A binder for this site on the YCII-related domain-containing protein of Basidiobolus meristosporus has to fit a chemically mixed surface: a helical stretch where nonpolar side chains lie among acidic and basic ones, and a neighbouring loop that presents an aromatic ring and polar backbone groups. All structures and outcomes here are computed, so any statement about binding reflects a prediction and no measurement.

Target sequence: MNCFRIRAISSVKSISRSATTKGFSSSSAAHKQYLVIAKDFIDAEAISRRLATREVHLDRCRELYKQNKILVVGALRSDDSDYGKMLGSCHIYEAKNVEEVKKIISQDPYIDARVWEDVKIIPLKLVDLSEDAQ

Starting design, a 94-residue minibinder: SLKELVDEAEKFMNDFYKKFGIKKKEDQMQFLALLLDQMPNPDEEKFLKKLKEVVKKAGIPEKYLEEIKEILKEFLEKFPLDAFEAYINKKLNE

This is the structural model for those sequences.
């Protein structure tokens, strides 16, 4: 479990704006990405709690998306059918450090509603495959 | 077929939502969650207590509580558990 212990923050590095000496992008170089795998509770009432909480959860995810704090929101499913069972969630967050991700997760409606039983935070390095990354 | 039963369950619930002006998805899902909780271990006292809370949250006058109770009991009698679970999973996959 590499996700629960956090260094406090952060020195802020000033980025010189100029110049093209090394070429830099407008991306948020100070921000990092984190893969989050959440596992749902498996008791008989767990799916009812997810069903009852889903809209509030998604509304919050939409706000986080608008703020560029979450990049991907998805459900983990038992199979590909239209009736696949929910097993958990897979999110990719963008944040300065893992402590910010832990705070965001702790405030997710799925925690208090006992939808997510276990949450793993894994530091992630996204590779830019666009032509501009040359 | 399972698909036909799921489609019928969806129509039943959509008709119910329309009849009582239940437009918010959050409120609609509360009724589905209530039904799902009832199926494995029926408990009328727990059902009625929770139904009253859901009806109030949806802004529905309490005078409709008995009518809504009878409609939802009709759903539970009409649809087998596997069809209802498939319908719930369909909603969760949207």
């Amino acid at each position: 479990m590499n996700c629960f212990r956090i260094r406090a923050i952060s020195s802020v590095k000033s980025i010189s704006r100029s110049a093209t000496t090394k070429g830099f992008s407008s991306s948020s170089a100070a921000h990092k990405q984190y893969l989050v795998i959440a596992k749902d509770f498996i008791d008989a009432e767990a799916i009812s709690r997810r069903l009852a909480t889903r809209e509030v959860h998604l509304d919050r995810c939409r706000e986080l998306y608008k703020q560029n704090k979450i990049l991907v929101v998805g459900a983990l499913r038992s199979d590909d059918s239209d009736y696949g069972k929910m097993l958990g969630s897979c999110h990719i967050y963008e944040a300065k450090n893992v402590e910010e991700v832990k705070k965001i997760i702790s405030q997710d409606p799925y925690i208090d509603a006992r939808v997510w039983e276990d949450v793993k935070i894994i530091p992630l390095k996204l590779v830019d495959l666009s032509e501009d990354a040359q | 077929s399972l698909k036909e039963l799921v489609d019928e369950a969806e129509k039943f619930m959509n008709d119910f939502y329309k009849k009582f002006g239940i437009k918010k998805k959050e409120d609609q899902m509360q009724f589905l969650a209530l039904l799902l909780d009832q199926m494995p271990n029926p408990d009328e006292e727990k059902f009625l207590k929770k139904l009253k809370e859901v009806v109030k949250k949806a802004g529905i006058p309490e005078k409709y509580l008995e009518e809504i109770k009878e409609i939802l009991k009709e759903f539970l009698e009409k649809f087998p558990l596997d069809a209802f679970e498939a319908y719930i999973n369909k909603k969760l996959n949207e």

At the start, binder helix 2 lies along target S48, L51, A52 and E55. Helix 5 reaches target I47, L51, R77 and the loop from D82 to M86, while helix 1 touches target Y83.

The first variant changes V to L at position 55, in binder helix 3, and the prediction stays about level. Neither side chain makes steady contact with the target, so the extra carbon has no evident partner there. The starting design is kept.

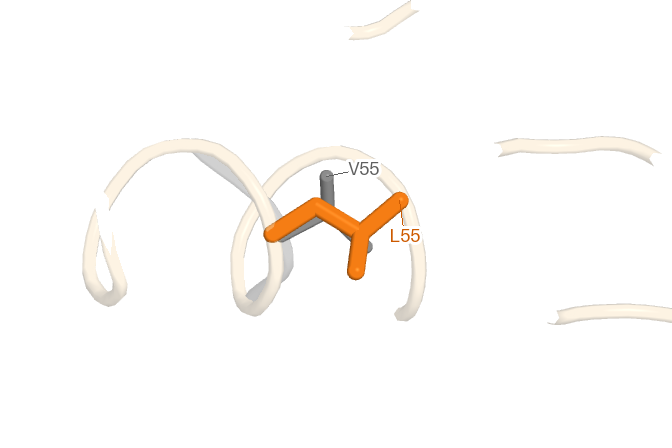
V to L at position 55, with the old side chain gray, the new one orange and no target residue (blue in other close-ups) near enough to draw. Throughout, dashed lines are the polar contacts of just the one model drawn; the description keeps to bonds found in a majority of the models.

With D to Y at position 37, in helix 2, the modelled interface deteriorates. The aspartate hydrogen-bonds to target S48, whereas the tyrosine only grazes it. The bulky ring appears to give up a polar contact for little in return, and it is dropped.

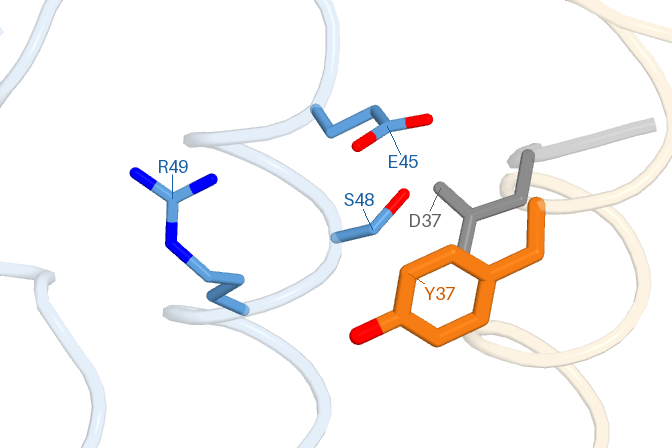
D to Y at position 37, with target E45, S48 and R49.

Replacing P with L at position 40, at the end of helix 2, makes the design more likely to bind, by the model. Proline has no steady target contact, but leucine rests against target A44 and E45. Binder N41 gains a hydrogen bond to target E45, and the backbone of binder A33 gains one to target S48, although binder L36 and N89 give up contacts. The longer nonpolar side chain probably extends the interface, and this becomes the best design so far.

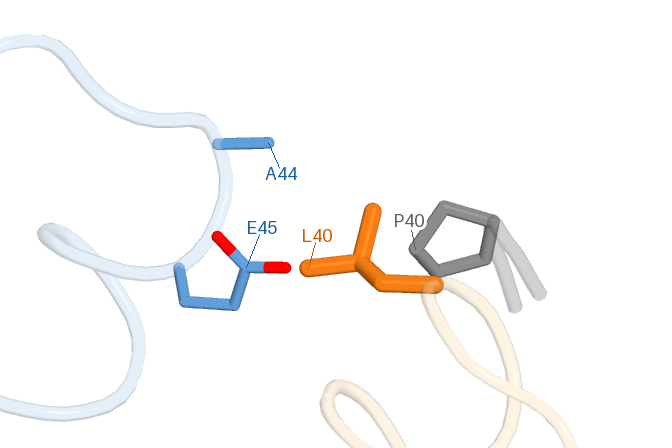
P to L at position 40, with target A44 and E45.

The variant with L to A at position 92, in helix 5, comes out far behind in the prediction. Leucine fits among target I47, R50, L51 and M86, while alanine reaches only M86. Binder L32 also loses its contact with target L51. A methyl group seems too small to fill this largely nonpolar space, so leucine stays.

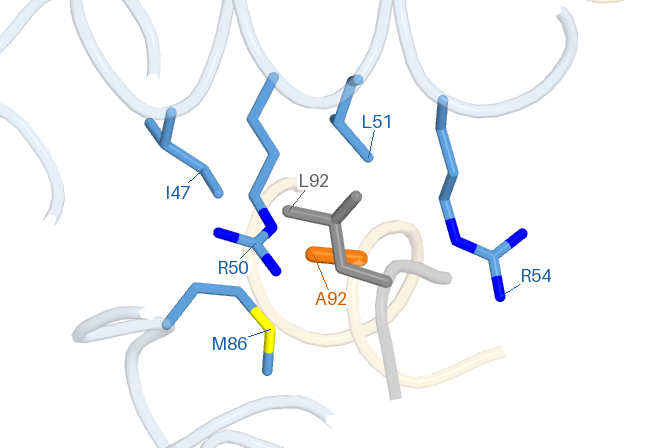
L to A at position 92, with target I47, R50, L51, R54 and M86.

Next come G to K at position 21, M to E at 29, K to R at 91 and L to M at 92, and the modelled interface improves. Binder E29, in helix 2, keeps the methionine's contact with target L51 and adds a salt bridge to target R54, despite lying near the acidic E55. Binder M92 still touches target I47, L51 and M86, exchanging R50 for R54. Binder R91 sits near the like charge of target R54, and loop position 21 stays clear of the target. The salt bridge is a plausible benefit, though this variant cannot separate the replacements. All four are carried forward.

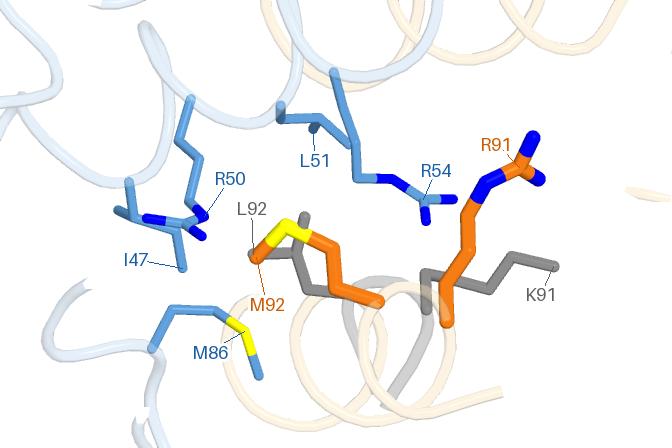
L to M at position 92 and K to R at 91, with target I47, R50, L51, R54 and M86.

Combining E to D at position 26, E to Q at 29, L to M at 36 and N to H at 93 leaves the design less likely to bind, by the model. Binder D26 and M36 keep their predecessors' contacts. The neutral Q29 hydrogen-bonds to target E55 but lacks the salt bridge and the L51 contact. In helix 5, binder N93 hydrogen-bonds to target R77 and the backbone of D82 and G84, and histidine keeps none of this. Either loss could explain the result, and the set is discarded.

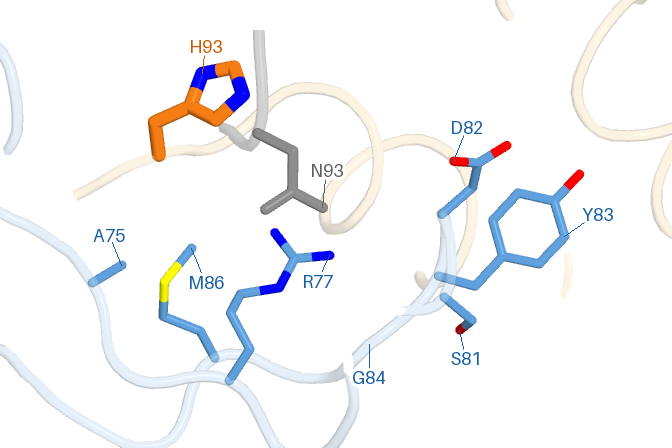
N to H at position 93, with target A75, R77, S81, D82, Y83, G84 and M86.

A variant carrying Y to F at position 17, L to I at 36 and D to K at 37 comes out ahead in the prediction. Binder K37 trades the hydrogen bond with target S48 for contact with E45, where a positive charge may be welcome, although no salt bridge appears. Binder I36 keeps target S48 but leaves I47, and M92 picks up target R50. Position 17, in helix 1, has no steady target contact either way. The credit cannot be divided, and all three join the best design so far.

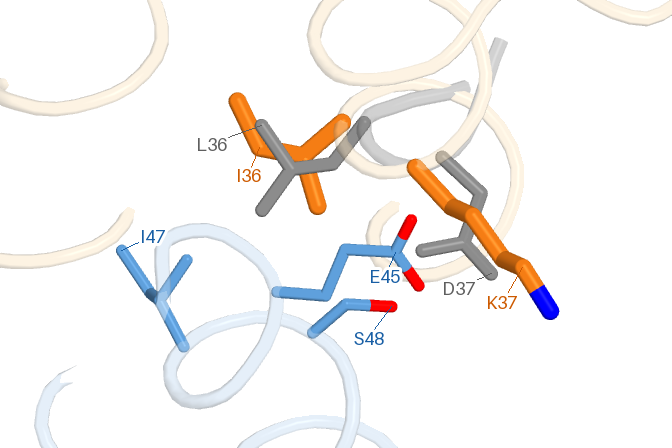
L to I at position 36 and D to K at 37, with target E45, I47 and S48.

Changing E to R at position 29 makes the modelled interface deteriorate sharply. Arginine still touches target L51 and forms a salt bridge with E55, but it sets a positive charge beside R54, the glutamate's former partner. Binder M92 also loses contact with target R54. The two possible salt bridges are apparently not interchangeable, and glutamate is retained.

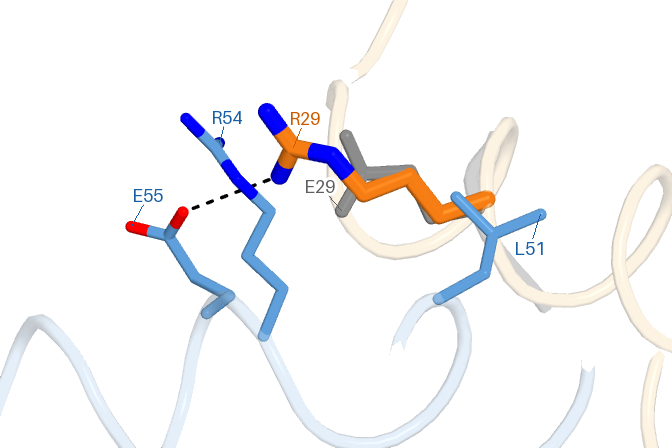
E to R at position 29, with target L51, R54 and E55.

With K to E at position 3, K to E at 25, E to I at 29 and N to S at 93, the design is much less likely to bind, by the model. Binder I29 touches target L51 but cannot pair with R54, and the shorter S93 makes none of the asparagine's hydrogen bonds. Binder E25 only brushes target E55, and position 3 stays at the fringe of target Y83. The lost polar contacts are the likeliest cause, and nothing is kept.

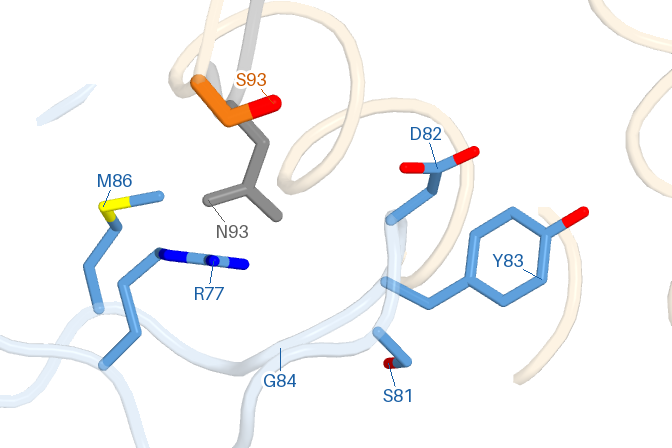
N to S at position 93, with target R77, S81, D82, Y83, G84 and M86.

Returning E to M at position 29 puts the design behind in the prediction. Methionine preserves the contact with target L51 but not the salt bridge, and new contacts from binder Q30 and N89 do not compensate. This single replacement supports the inference that a negative charge facing target R54 is worth having even with E55 close by. Glutamate stays.

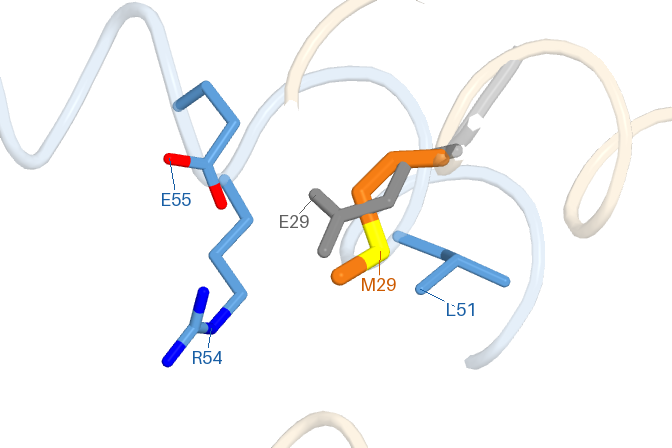
E to M at position 29, with target L51, R54 and E55.

When I to Y at position 36, L to Q at 40 and I to R at 71 are made together, the modelled interface deteriorates greatly. Binder Y36 touches target I47 instead of S48, and the hydrogen bond from binder A33 to S48 disappears. Binder Q40 swaps the leucine's packing for a hydrogen bond to the backbone of target A44. Position 71, in helix 4, makes no steady target contact, but a charge there could disturb the binder's own fold. Any of these might contribute, and none is kept.

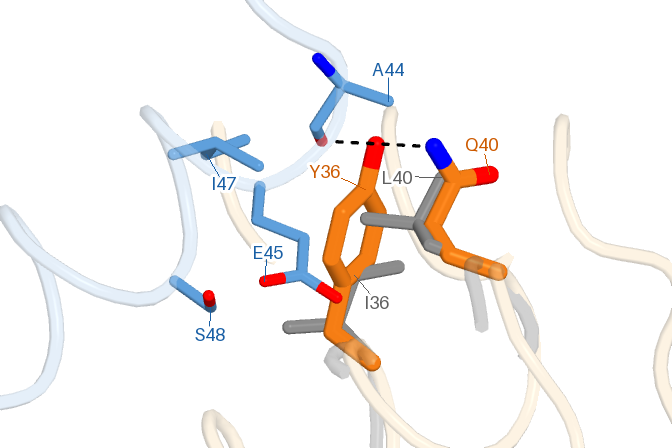
I to Y at position 36 and L to Q at 40, with target A44, E45, I47 and S48.

Another variant has K to E at position 25, E to I at 29, L to F at 34 and N to S at 93, and it finishes far behind in the prediction. Here binder E25 forms a salt bridge with target R54, while the one from position 29 is gone and S93 scarcely reaches target R77. Position 34 has no steady target contact. Pairing with R54 from a new position does not rescue this combination, which is set aside.

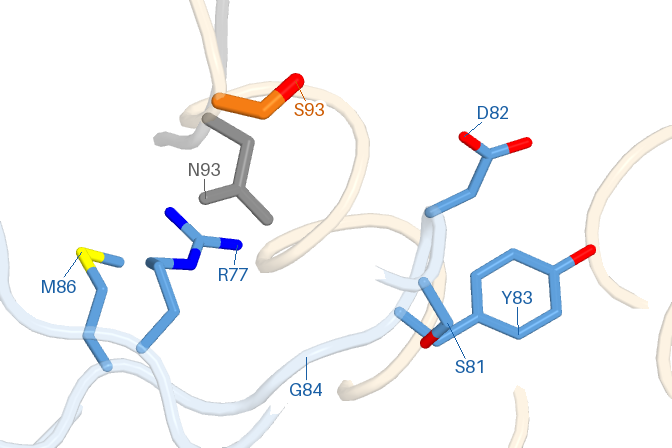
N to S at position 93, with target R77, S81, D82, Y83, G84 and M86.

After E to K at position 26, in helix 2, the design is about as likely to bind as before, by the model. Both side chains lie against target E55, and lysine forms no salt bridge, suggesting that charge matters little here. The best design so far keeps its glutamate.

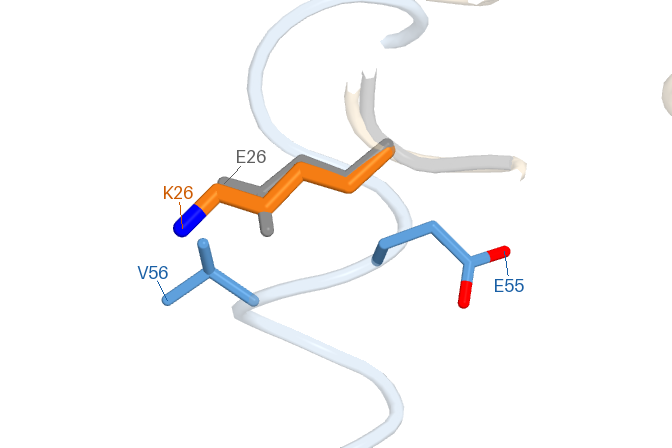
E to K at position 26, with target E55 and V56.

In helix 5, A to H at position 86, K to G at 90 and R to H at 91 together make the modelled interface deteriorate. Binder H86 still meets target Y83, but G90 has no side chain to lay against the ring, and binder L2 and V6 lose it too. Binder H91 has no steady target contact, while E94 gains a salt bridge to target R50. Poorer cover of Y83 may be responsible, as may glycine's tendency to loosen helices. The variant is dropped.

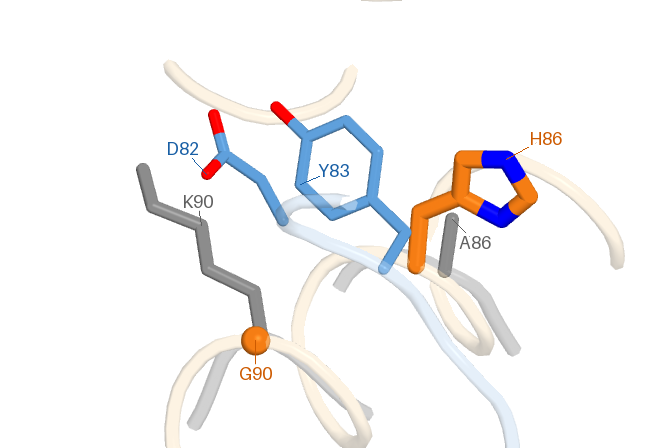
K to G at position 90 and A to H at 86, with target D82 and Y83.

The set K to L at position 25, L to E at 32, A to S at 33 and I to L at 36 is far less likely to bind, by the model. Binder L25 keeps target E55, and L36 regains target I47. Binder S33 still touches target L51 and A52, and hydrogen-bonds to the backbone of S48. Binder E32, like the leucine, only skims target L51. These modest shifts do not explain so large a fall, though a charge and a hydroxyl near L51 may be costly to shield from water. The set is not adopted.

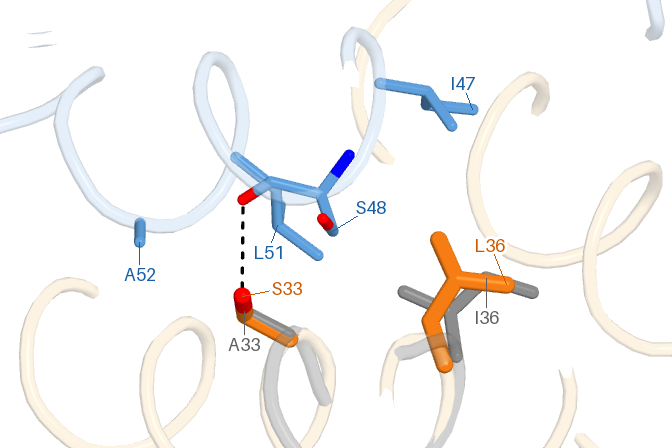
A to S at position 33 and I to L at 36, with target I47, S48, L51 and A52.

Taking K to M at position 25, L to F at 32 and K to W at 37 leaves the design far behind in the prediction. Binder F32 gains contact with target L51, but M25 loses E55 and W37 only brushes E45 and S48. Binder N93 hydrogen-bonds to target R54 instead of R77, and N89 loses contact with target Y83 and K85. The larger rings may shift helix 5 against the loop, though no replacement is isolated. None is carried forward.

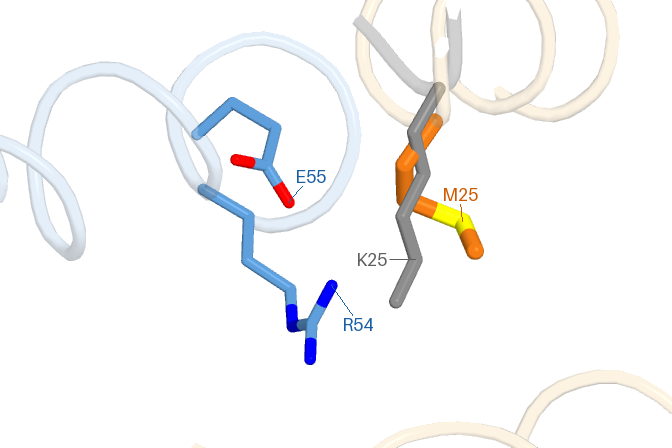
K to M at position 25, with target R54 and E55.

With K to V at position 25, the modelled interface is essentially unchanged. Valine keeps the contact with target E55 and removes a like charge near R54, to no clear benefit. Lysine thus seems dispensable, which hints that the earlier sets altering it suffered for other reasons. The best design so far stands.

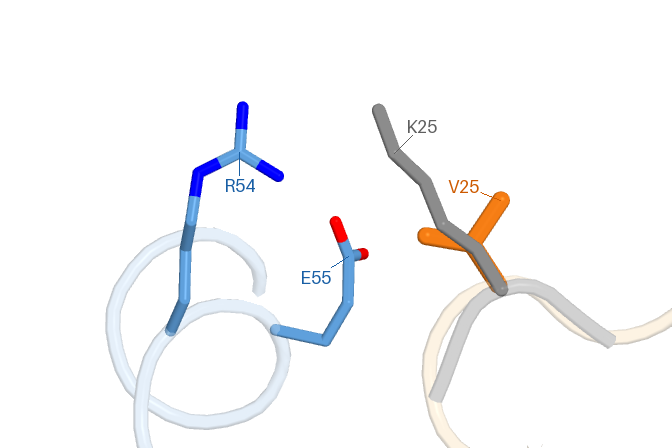
K to V at position 25, with target R54 and E55.

The overall best is the seventh variant, which carries F17, K21, E29, I36, K37, L40, R91 and M92. It comes out far ahead of the start in the prediction, with a confidently modelled interface.

Final sequence: SLKELVDEAEKFMNDFFKKFKIKKKEDQEQFLALLIKQMLNPDEEKFLKKLKEVVKKAGIPEKYLEEIKEILKEFLEKFPLDAFEAYINKRMNE

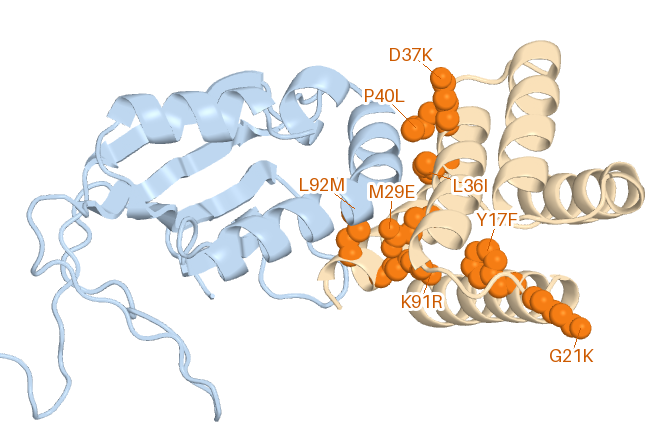
The final complex, with the target pale blue, the binder pale orange and side chains that differ from the start as orange spheres.

For this target, the predictions favor a sizeable nonpolar side chain at binder position 92, methionine or leucine, among target I47, L51 and M86. They favor leucine at 40 against target A44 and E45, and glutamate at 29, touching target L51 and pairing with R54. On the weaker evidence of combined replacements, they favor asparagine at 93 for target R77 and the loop backbone, alanine at 33, isoleucine at 36, lysine at 37, and keeping binder positions 2, 6, 86, 89 and 90 around target Y83. Valine at 25, lysine at 26 and leucine at 55 make little difference. The predictions argue against alanine at 92, a positive or neutral residue at 29, and an aromatic ring at 37.